Engineer: The site centres on a tryptophan in a loop of the target, a DUF2528 family protein from Pseudomonas. The binder is a 69-residue minibinder.

Target sequence: MQATPQHNDCSQKAPQPNIKQYLVKETWKEYQVTLEVNHDVLTEEVASLINGFWSNAADRLSSENGDVVRTVIRLFGQTMIYRMLSEGGAIFSTRTRSCITDENPGRFWTEDLHNEEGWGGTDPCPYGFCGIRVIAADVDTPSYDDVELAEVSNA

Starting binder: NRPLSDEEFVEELKKFFIERYPDEYGEQIRRGEFSDEARSYLRGELKEILKRLGISEERSERLIEIFFQ

Backbone model:
């Protein structure tokens, strides 16, 4: 029986998770969210299940050249921007800490989307079933001062 | 992107299982004719997947019923 490999095994660290960051940016208004993805969780199988829950799955998949994992990351980001817009926007960096929770605001937004039907829930935290979390956002909605009033057909 | 109806989502679930089970189970899904073994196994797999997606028990039972129609 060899004791040396057990000593080496004791000192060895688990393989690092396959974590990557992505930017999802809206083309015209440039709303953007930064997503962190655990690819050990968001597998092709998981992504296929998620993509197939929503209409236009084939079109989304075609837009990503058949890469369903990329498809779901893009869909998560698009959905997150939409939700942030519906709530009046969201602006935070990876270093921002909520004064209420002392956590990055992304946790709140992530869990809110995770708990929507079709996304699979927050367990296991922090990436949930879908393997995606938001860690930064720049979704700045127009204020009153950003708009102008003009009468149409006033000749 | 809207949530699919029960009938639409069942068709996506069938596609998902056909891709993962290309042999006997996949052929049974395509034909809509299930052996007792396939019905029991796929029902268990469906329940697990639908639970993981956060779909209510009530909707899950409807989806499963439609899947095996």
């Amino acid at each position: 029986m060899q004791a040396t490999p057990q000593h080496n095994d004791c000192s060895q660290k688990a393989p690092q998770p396959n974590i990557k960051q992505y930017l999802v940016k809206e083309t015209w208004k440039e709303y953007q969210v930064t997503l962190e993805v655990n690819h050990d969780v968001l597998t092709e199988e998981v992504a296929s299940l998620i993509n197939g829950f929503w209409s236009n799955a084939a079109d989304r998949l075609s837009s990503e050249n058949g890469d369903v994992v990329r498809t779901v990351i893009r869909l998560f980001g698009q959905t997150m921007i939409y939700r942030m817009l519906s709530e009046g926007g969201a602006i935070f960096s990876t270093r921002t800490r909520s004064c209420i929770t002392d956590e990055n605001p992304g946790r709140f937004w992530t869990e809110d989307l995770h708990n929507e039907e079709g996304w699979g829930g927050t367990d296991p935290c922090p990436y949930g079933f879908c393997g995606i979390r938001v860690i930064a956002a720049d979704v700045d909605t127009p204020s009153y001062d950003d708009v102008e009033l003009a009468e149409v057909s006033n000749a | 992107n809207r949530p699919l109806s029960d009938e639409e989502f069942v068709e996506e679930l069938k596609k998902f299982f056909i891709e993962r089970y290309p042999d006997e189970y996949g052929e049974q899904i395509r034909r809509g004719e299930f052996s007792d073994e396939a019905r029991s196994y796929l029902r268990g797999e469906l329940k697990e997947i639908l639970k993981r997606l956060g779909i209510s028990e009530e909707r899950s039972e409807r989806l499963i019923e439609i899947f095996f129609q």

Analyst: That tryptophan is the target's W54. The binder's N-terminal loop runs along F53, W54 and S55, its first helix lies against the target's E45 to F53, and residues in and after its third helix reach E117, G118 and F129. The structures and all effects on binding come from computation, not experiment.

Engineer: The starting binder is our template. Its R20, in the first helix, only grazes the target's E45. What does R20F do?

Analyst: The predicted effect is positive, and this mutant becomes the template. F20 rests against the target's E44, E45 and S48, while the binder's R52 gains a hydrogen bond to the backbone of D123. Glutamates have carbon stems beneath their charged tips, and a flat ring probably covers these better than a flexible arginine.

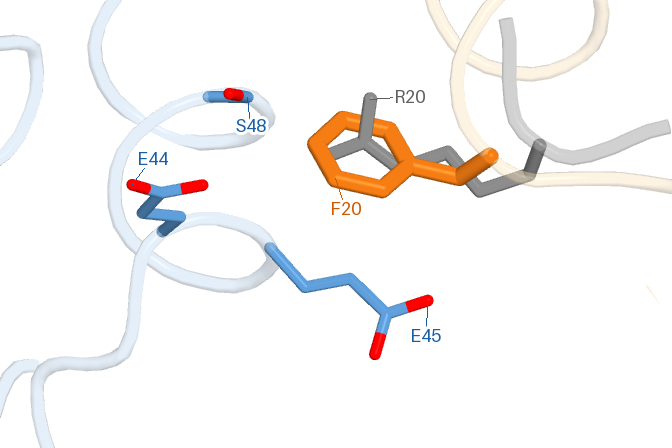
R20F beside the target's E44, E45 and S48, with the old side chain gray, the new one orange and target residues blue. In every panel, a dashed line is a polar contact in that particular model; the text goes by what most predictions agree on, which may be fewer bonds.

Engineer: One turn back, the binder's F16 lies on the target's E45, S48 and L49. What about F16Y?

Analyst: The predicted effect is neutral, so F16 stays. Tyrosine keeps E45 and L49 but no longer packs against S48. The shared ring presumably does much the same job.

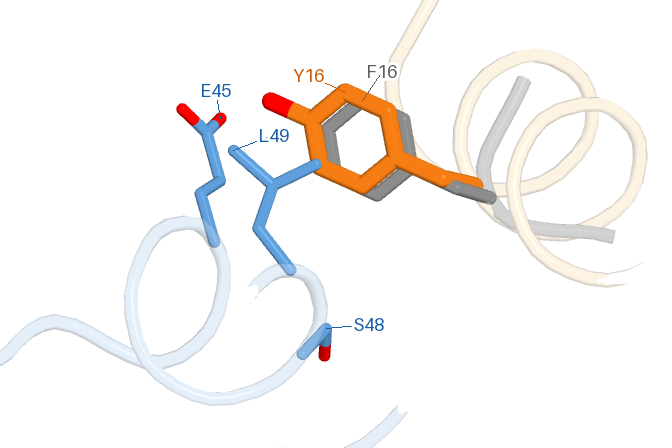
F16Y with the target's E45, S48 and L49.

Engineer: I55, in the loop after the binder's third helix, contacts the target's F53 and E117. How does I55V fare?

Analyst: It outperforms the template in silico and is carried forward. Valine only brushes those residues. The binder also loses the backbone hydrogen bond from L4 to F53 and the contact of F9 with G52. A smaller side chain might ease crowding, but the contacts don't explain the gain.

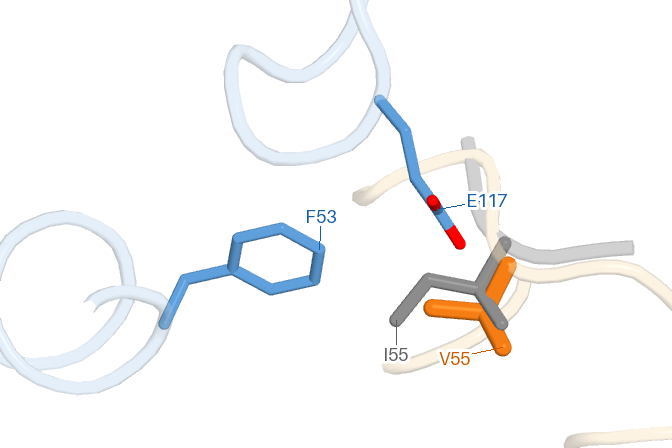
I55V with the target's F53 and E117.

Engineer: The binder's F20 covers the target's E44, E45 and S48. What happens with F20Y?

Analyst: The predicted effect is negative, and we keep F20. Tyrosine hydrogen bonds to S48 and the backbone of E44, but stops packing on E44. Elsewhere, the binder's F9 regains G52. Accommodating the hydroxyl may shift the ring, and the new bonds may not repay the loss of bonds to water.

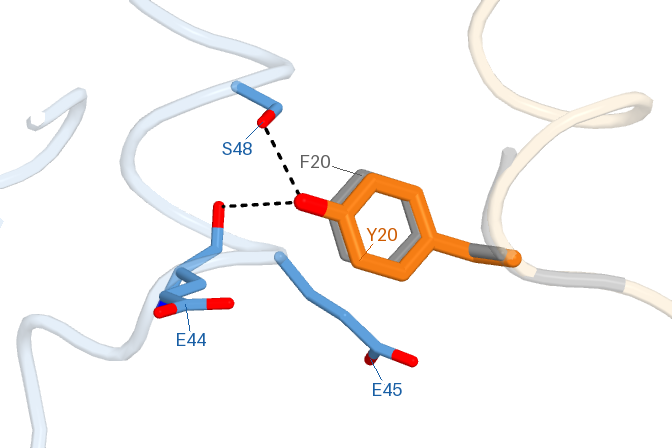
F20Y with the target's E44, E45 and S48.

Engineer: R59, in the binder's fourth helix, forms a salt bridge with the target's E117. And R59K?

Analyst: That mutant underperforms in silico, so arginine stays. Lysine still makes the bridge, which leaves the cause uncertain. Arginine's broad, flat tip may engage the carboxylate better than a single amino group.

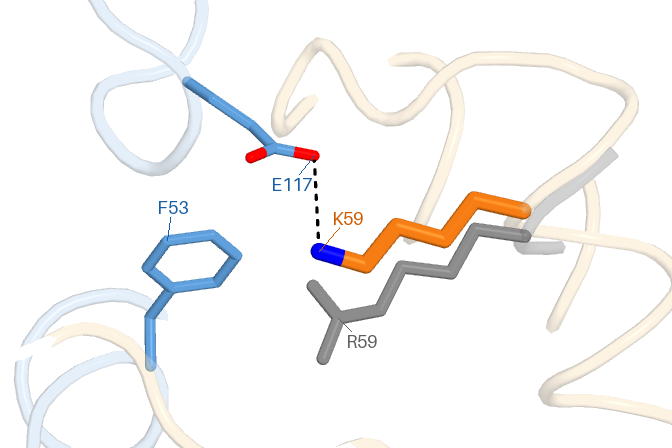
R59K with the target's F53 and E117.

Engineer: E19, in the binder's first helix, has marginal contact with the target's S48. What does E19Q bring?

Analyst: A neutral prediction, with the template unchanged. Glutamine just skims E44 and S48. Removing a negative charge near the target's E44 could reduce repulsion, but this position seems too peripheral for that to count.

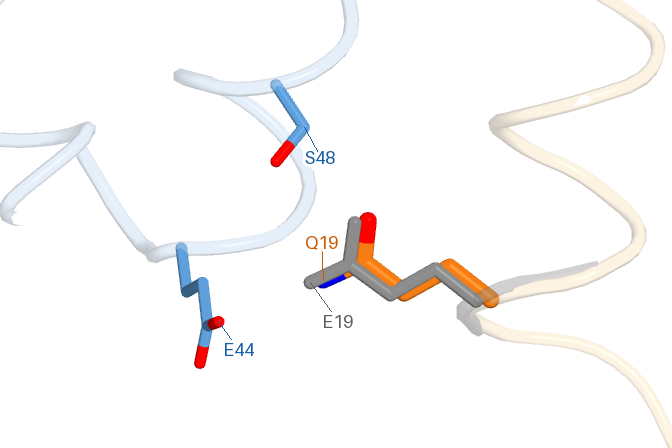
E19Q with the target's E44 and S48.

Engineer: In the current template, the binder's F16 touches the target's E45 and L49. What does F16Y do in this setting?

Analyst: It performs on a par with the template in silico and isn't adopted. Tyrosine holds both contacts and adds a hydrogen bond to E45. That bond probably gains little over the water it displaces.

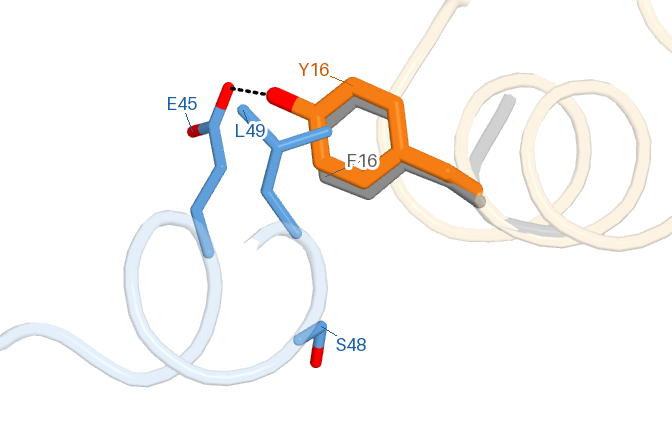
F16Y on the updated template, with the target's E45, S48 and L49.

Engineer: The binder's loop residue S56 hardly reaches the target's E117. How about S56A?

Analyst: The predicted effect is negligible, and serine remains. Alanine is just as remote from E117, suggesting that the hydroxyl contributes little to the interface.

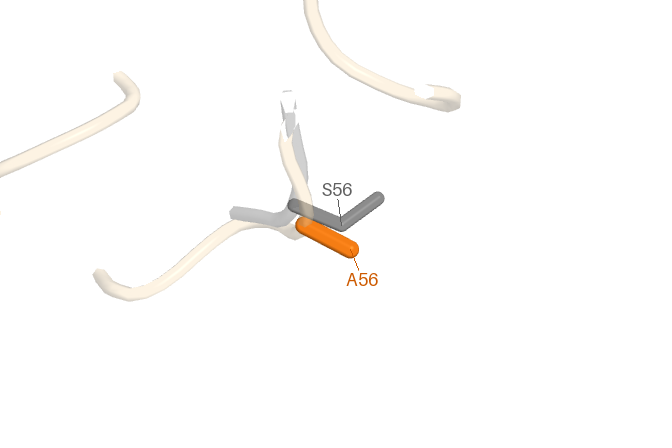
S56A, with no target residue close enough to be drawn.

Engineer: L4, in the binder's N-terminal loop, sits against the target's F53, W54 and S55. What comes of L4A?

Analyst: Here the predicted effect is positive, making this the new template. A4 packs on W54 and restores the backbone hydrogen bond with F53. The binder's N1 leaves R60 to touch W54 and hydrogen bond to T79, and P3 gains contact with F53. Meanwhile R2 stops packing on S55, and F20 on S48. The small methyl group probably lets the loop settle more closely around the target's aromatic pair.

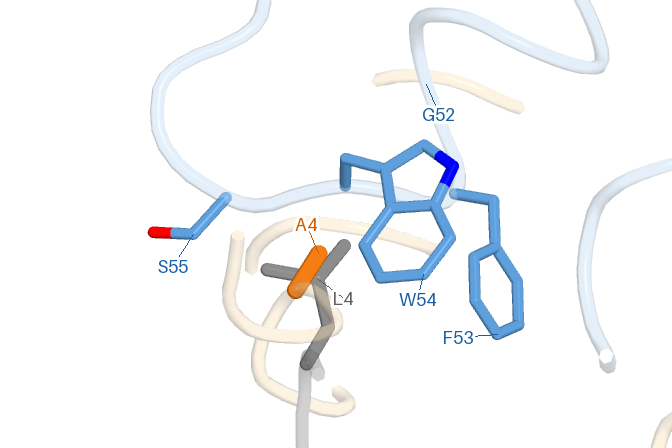
L4A with the target's G52, F53, W54 and S55.

Engineer: In that loop, the binder's R2 hydrogen bonds with the target's S55, including backbone to backbone. What does R2W do?

Analyst: It underperforms in silico by a wide margin, so R2 is retained. Tryptophan spreads over F53, W54, E117 and G118 and hydrogen bonds to E117, but the bonds to S55 disappear. The binder's A4 also loses W54, and R52 loses a hydrogen bond to the backbone of G120. The bulky ring likely pulls the loop out of register, at a cost its new contacts cannot offset.

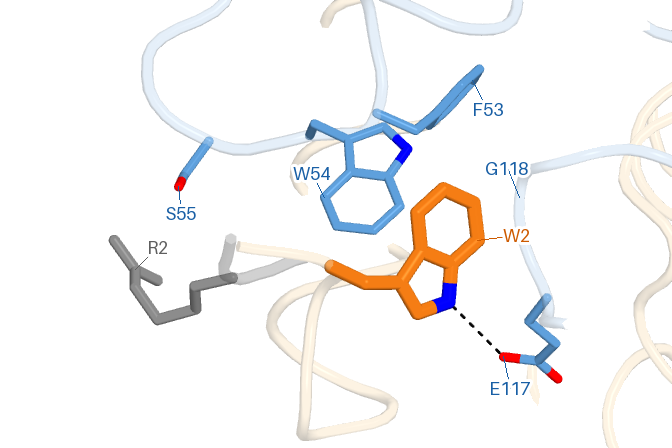
R2W with the target's F53, W54, S55, E117 and G118.

Engineer: Back at the binder's F16, on the target's E45 and L49, what about F16M?

Analyst: The prediction is essentially unchanged, and so is the template. Methionine trades E45 for S48 while keeping L49. Phenylalanine, tyrosine and methionine all reach that leucine, so nonpolar coverage seems more relevant than a ring.

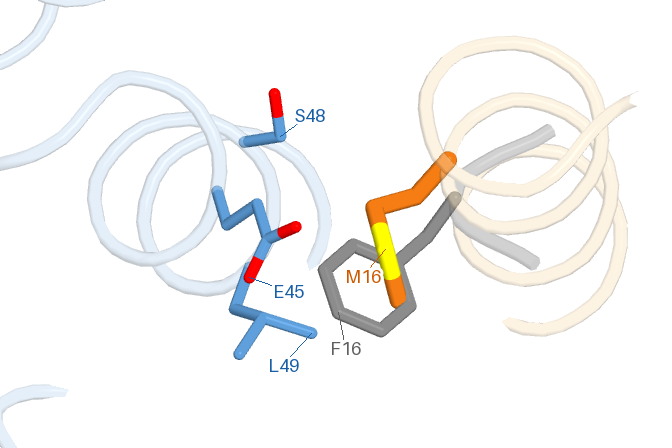
F16M with the target's E45, S48 and L49.

Engineer: The binder's N1 touches the target's W54 and hydrogen bonds to Q78 and T79. How does N1S compare?

Analyst: It matches the template in silico, and we stay with asparagine. Serine keeps W54 but drops the hydrogen bonds. Bonds at a mobile, exposed chain end are probably worth little.

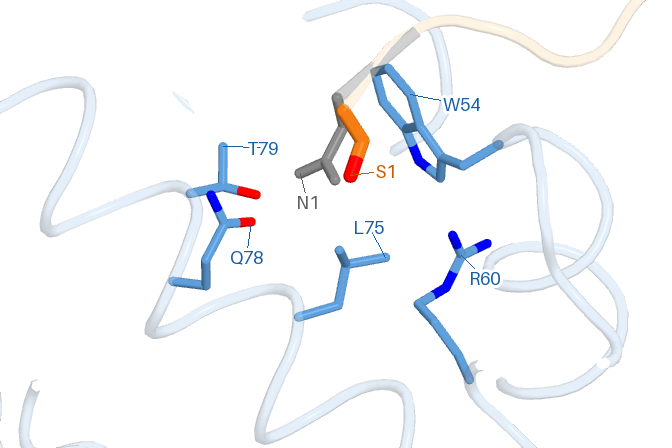
N1S with the target's W54, R60, L75, Q78 and T79.

Engineer: E8, in the binder's first helix, hydrogen bonds to the target's S55. What is the effect of E8I?

Analyst: Neutral in the prediction, so it isn't kept. Isoleucine finds no lasting target contact, and the binder's A4 and E12 lose W54 and A57 respectively. The glutamate's bond appears dispensable, though the contacts don't show why these losses cost so little.

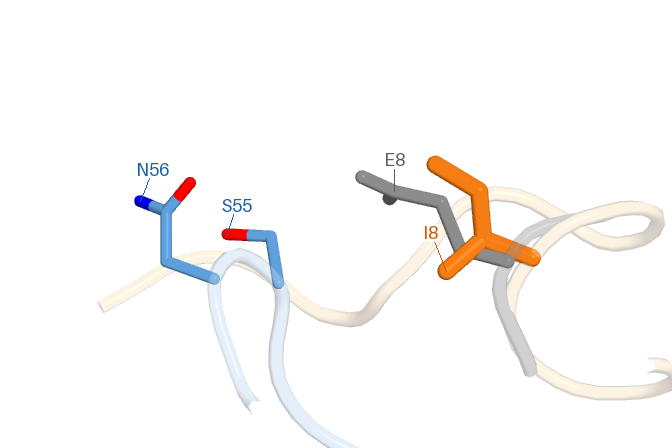
E8I with the target's S55 and N56.

Engineer: The binder's F20 now rests on the target's E44 and E45. And F20H?

Analyst: The mutant runs level with the template in silico, leaving F20 in place. Histidine packs only on E45. Since this polar ring is tolerated, tyrosine's setback may reflect its length and hydroxyl placement more than polarity itself.

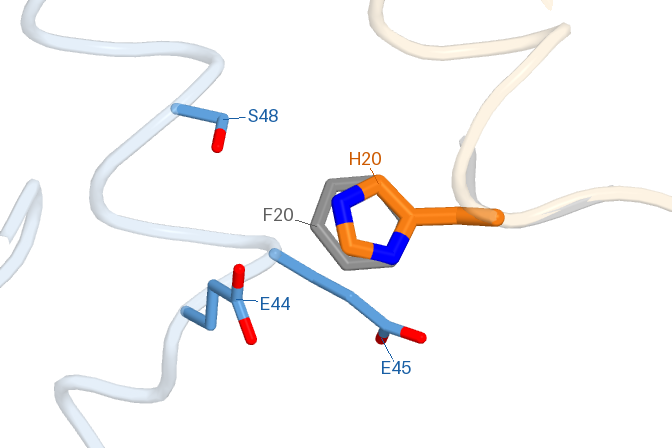
F20H with the target's E44, E45 and S48.

Engineer: E12, in the binder's first helix, lies over the target's G52 and A57. What does E12M give?

Analyst: No appreciable predicted effect, and no change of template. Methionine keeps G52 and lets go of A57. These small residues probably offer little extra surface for a hydrophobic side chain to bury.

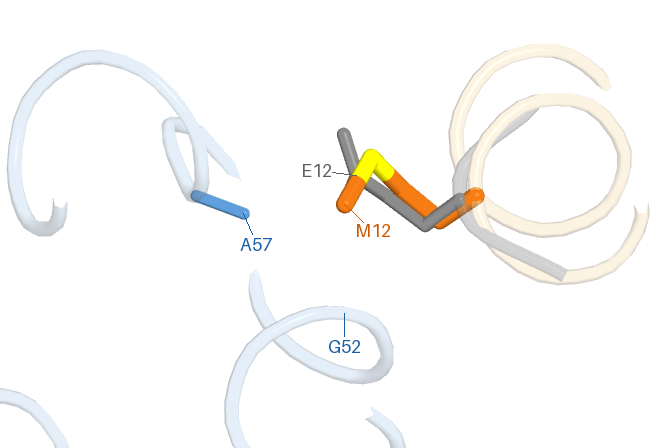
E12M with the target's G52 and A57.

Engineer: What about reversing the charge over G52 and A57, with E12R in the binder?

Analyst: That predicted effect is also neutral, so E12 stays. Arginine touches both residues, while the binder's E8 gains packing on S55 and a hydrogen bond to the backbone of N56. With negative, uncharged and positive side chains comparable, the contact likely comes from their carbon stems.

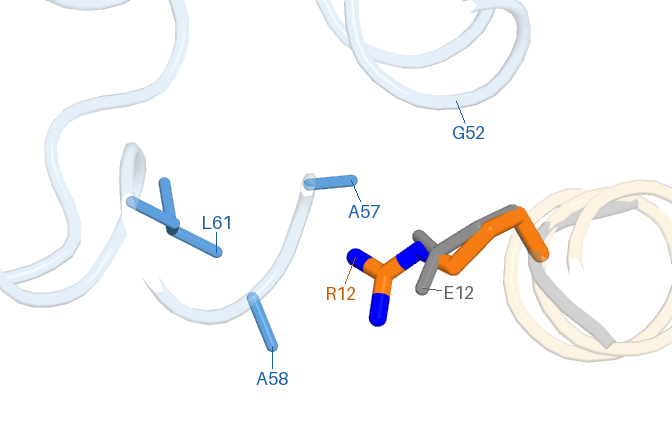
E12R with the target's G52, A57, A58 and L61.

Engineer: F9, in the same binder helix, presses against the target's G52 and F53. How does F9D fare?

Analyst: The predicted effect is strongly negative, and F9 is kept. Aspartate scarcely reaches either residue, although the binder's F20 regains S48. The replacement probably uncovers a nonpolar patch and puts a charge where it is poorly solvated. It may also disturb the binder's own packing.

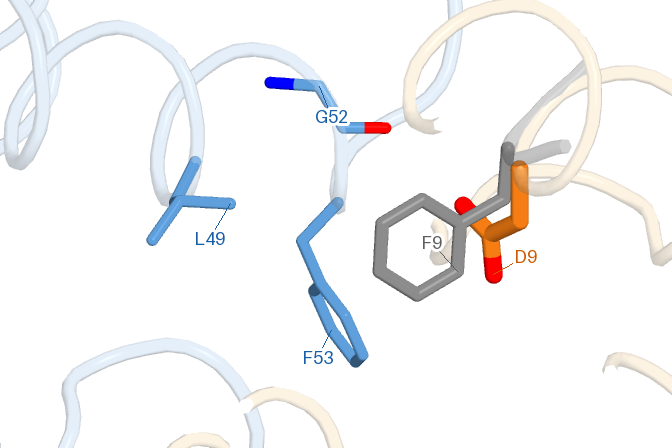
F9D with the target's L49, G52 and F53.

Engineer: Returning to the binder's S56, at the fringe of the target's E117, what does S56G do?

Analyst: It neither outperforms nor underperforms in silico, so the template stands. Glycine makes the same faint contact as serine and alanine. The interface seems indifferent among these small residues.

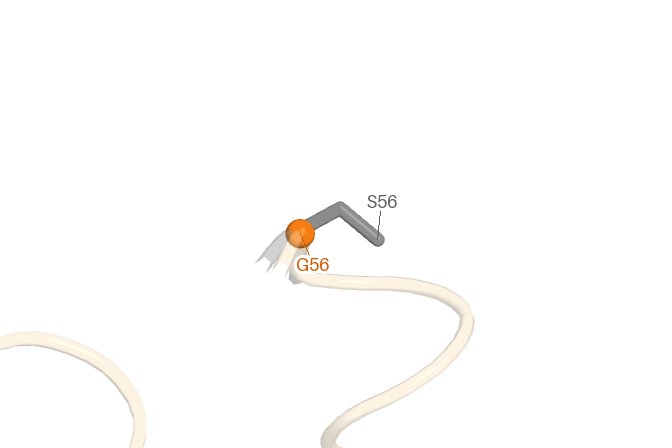
S56G, with no target residue near enough to be drawn.

Engineer: And F9L, where the binder's phenylalanine meets the target's G52 and F53?

Analyst: The predicted effect is neutral, and phenylalanine stays. Leucine gives up G52 but still packs on F53. Set beside aspartate, this suggests that the position needs hydrophobic bulk against F53, aromatic or not.

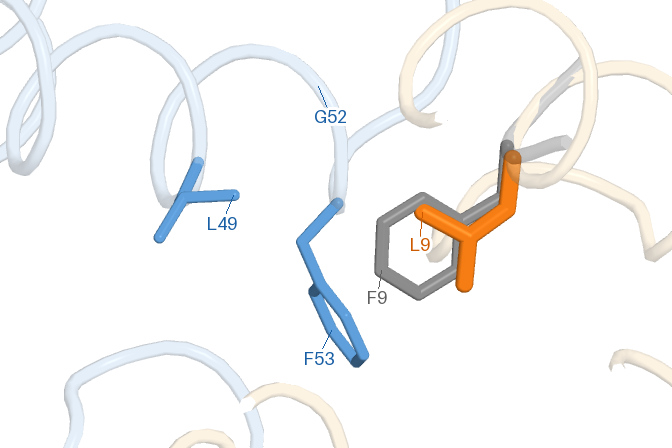
F9L with the target's L49, G52 and F53.

Engineer: Which design comes out best overall?

Analyst: The template carrying L4A/R20F/I55V. It far outperforms the starting binder in silico, and its interface is predicted with confidence.

Final binder: NRPASDEEFVEELKKFFIEFYPDEYGEQIRRGEFSDEARSYLRGELKEILKRLGVSEERSERLIEIFFQ

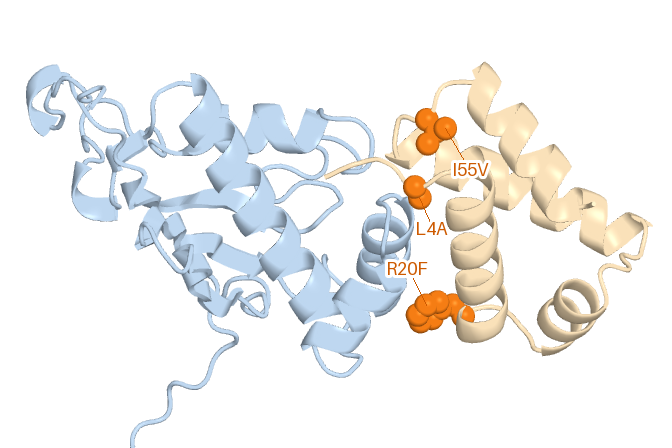
The final complex, with the target pale blue, the binder pale orange and side chains that differ from the start as orange spheres.

Engineer: So what does this target want from a binder?

Analyst: The predictions favor a close fit along the target's F53, W54 and S55. The binder's R2 and A4 make backbone hydrogen bonds there, with P3 against the aromatic pair. Alanine is preferred to leucine at binder position 4, and valine to isoleucine at 55.

Along the target's helix, they favor phenylalanine or leucine at binder position 9 against F53, a sizeable, mostly nonpolar side chain at 16 against L49, and a compact ring, phenylalanine or histidine, at 20 over E45. The binder's I49 also covers L49, while R52 and L53 hydrogen bond to the target's backbone at G118, G120 and D123, though those positions weren't varied. Arginine is favored over lysine at 59, even though its salt bridge isn't a steady feature of the final model.

Binder positions 1, 8, 12, 19 and 56 tolerate the replacements tried. The predictions argue most strongly against tryptophan at 2 and aspartate at 9, and also against tyrosine at 20. They give little reason to add side-chain hydrogen bonds at the expense of the loop's backbone pairing or the nonpolar fit.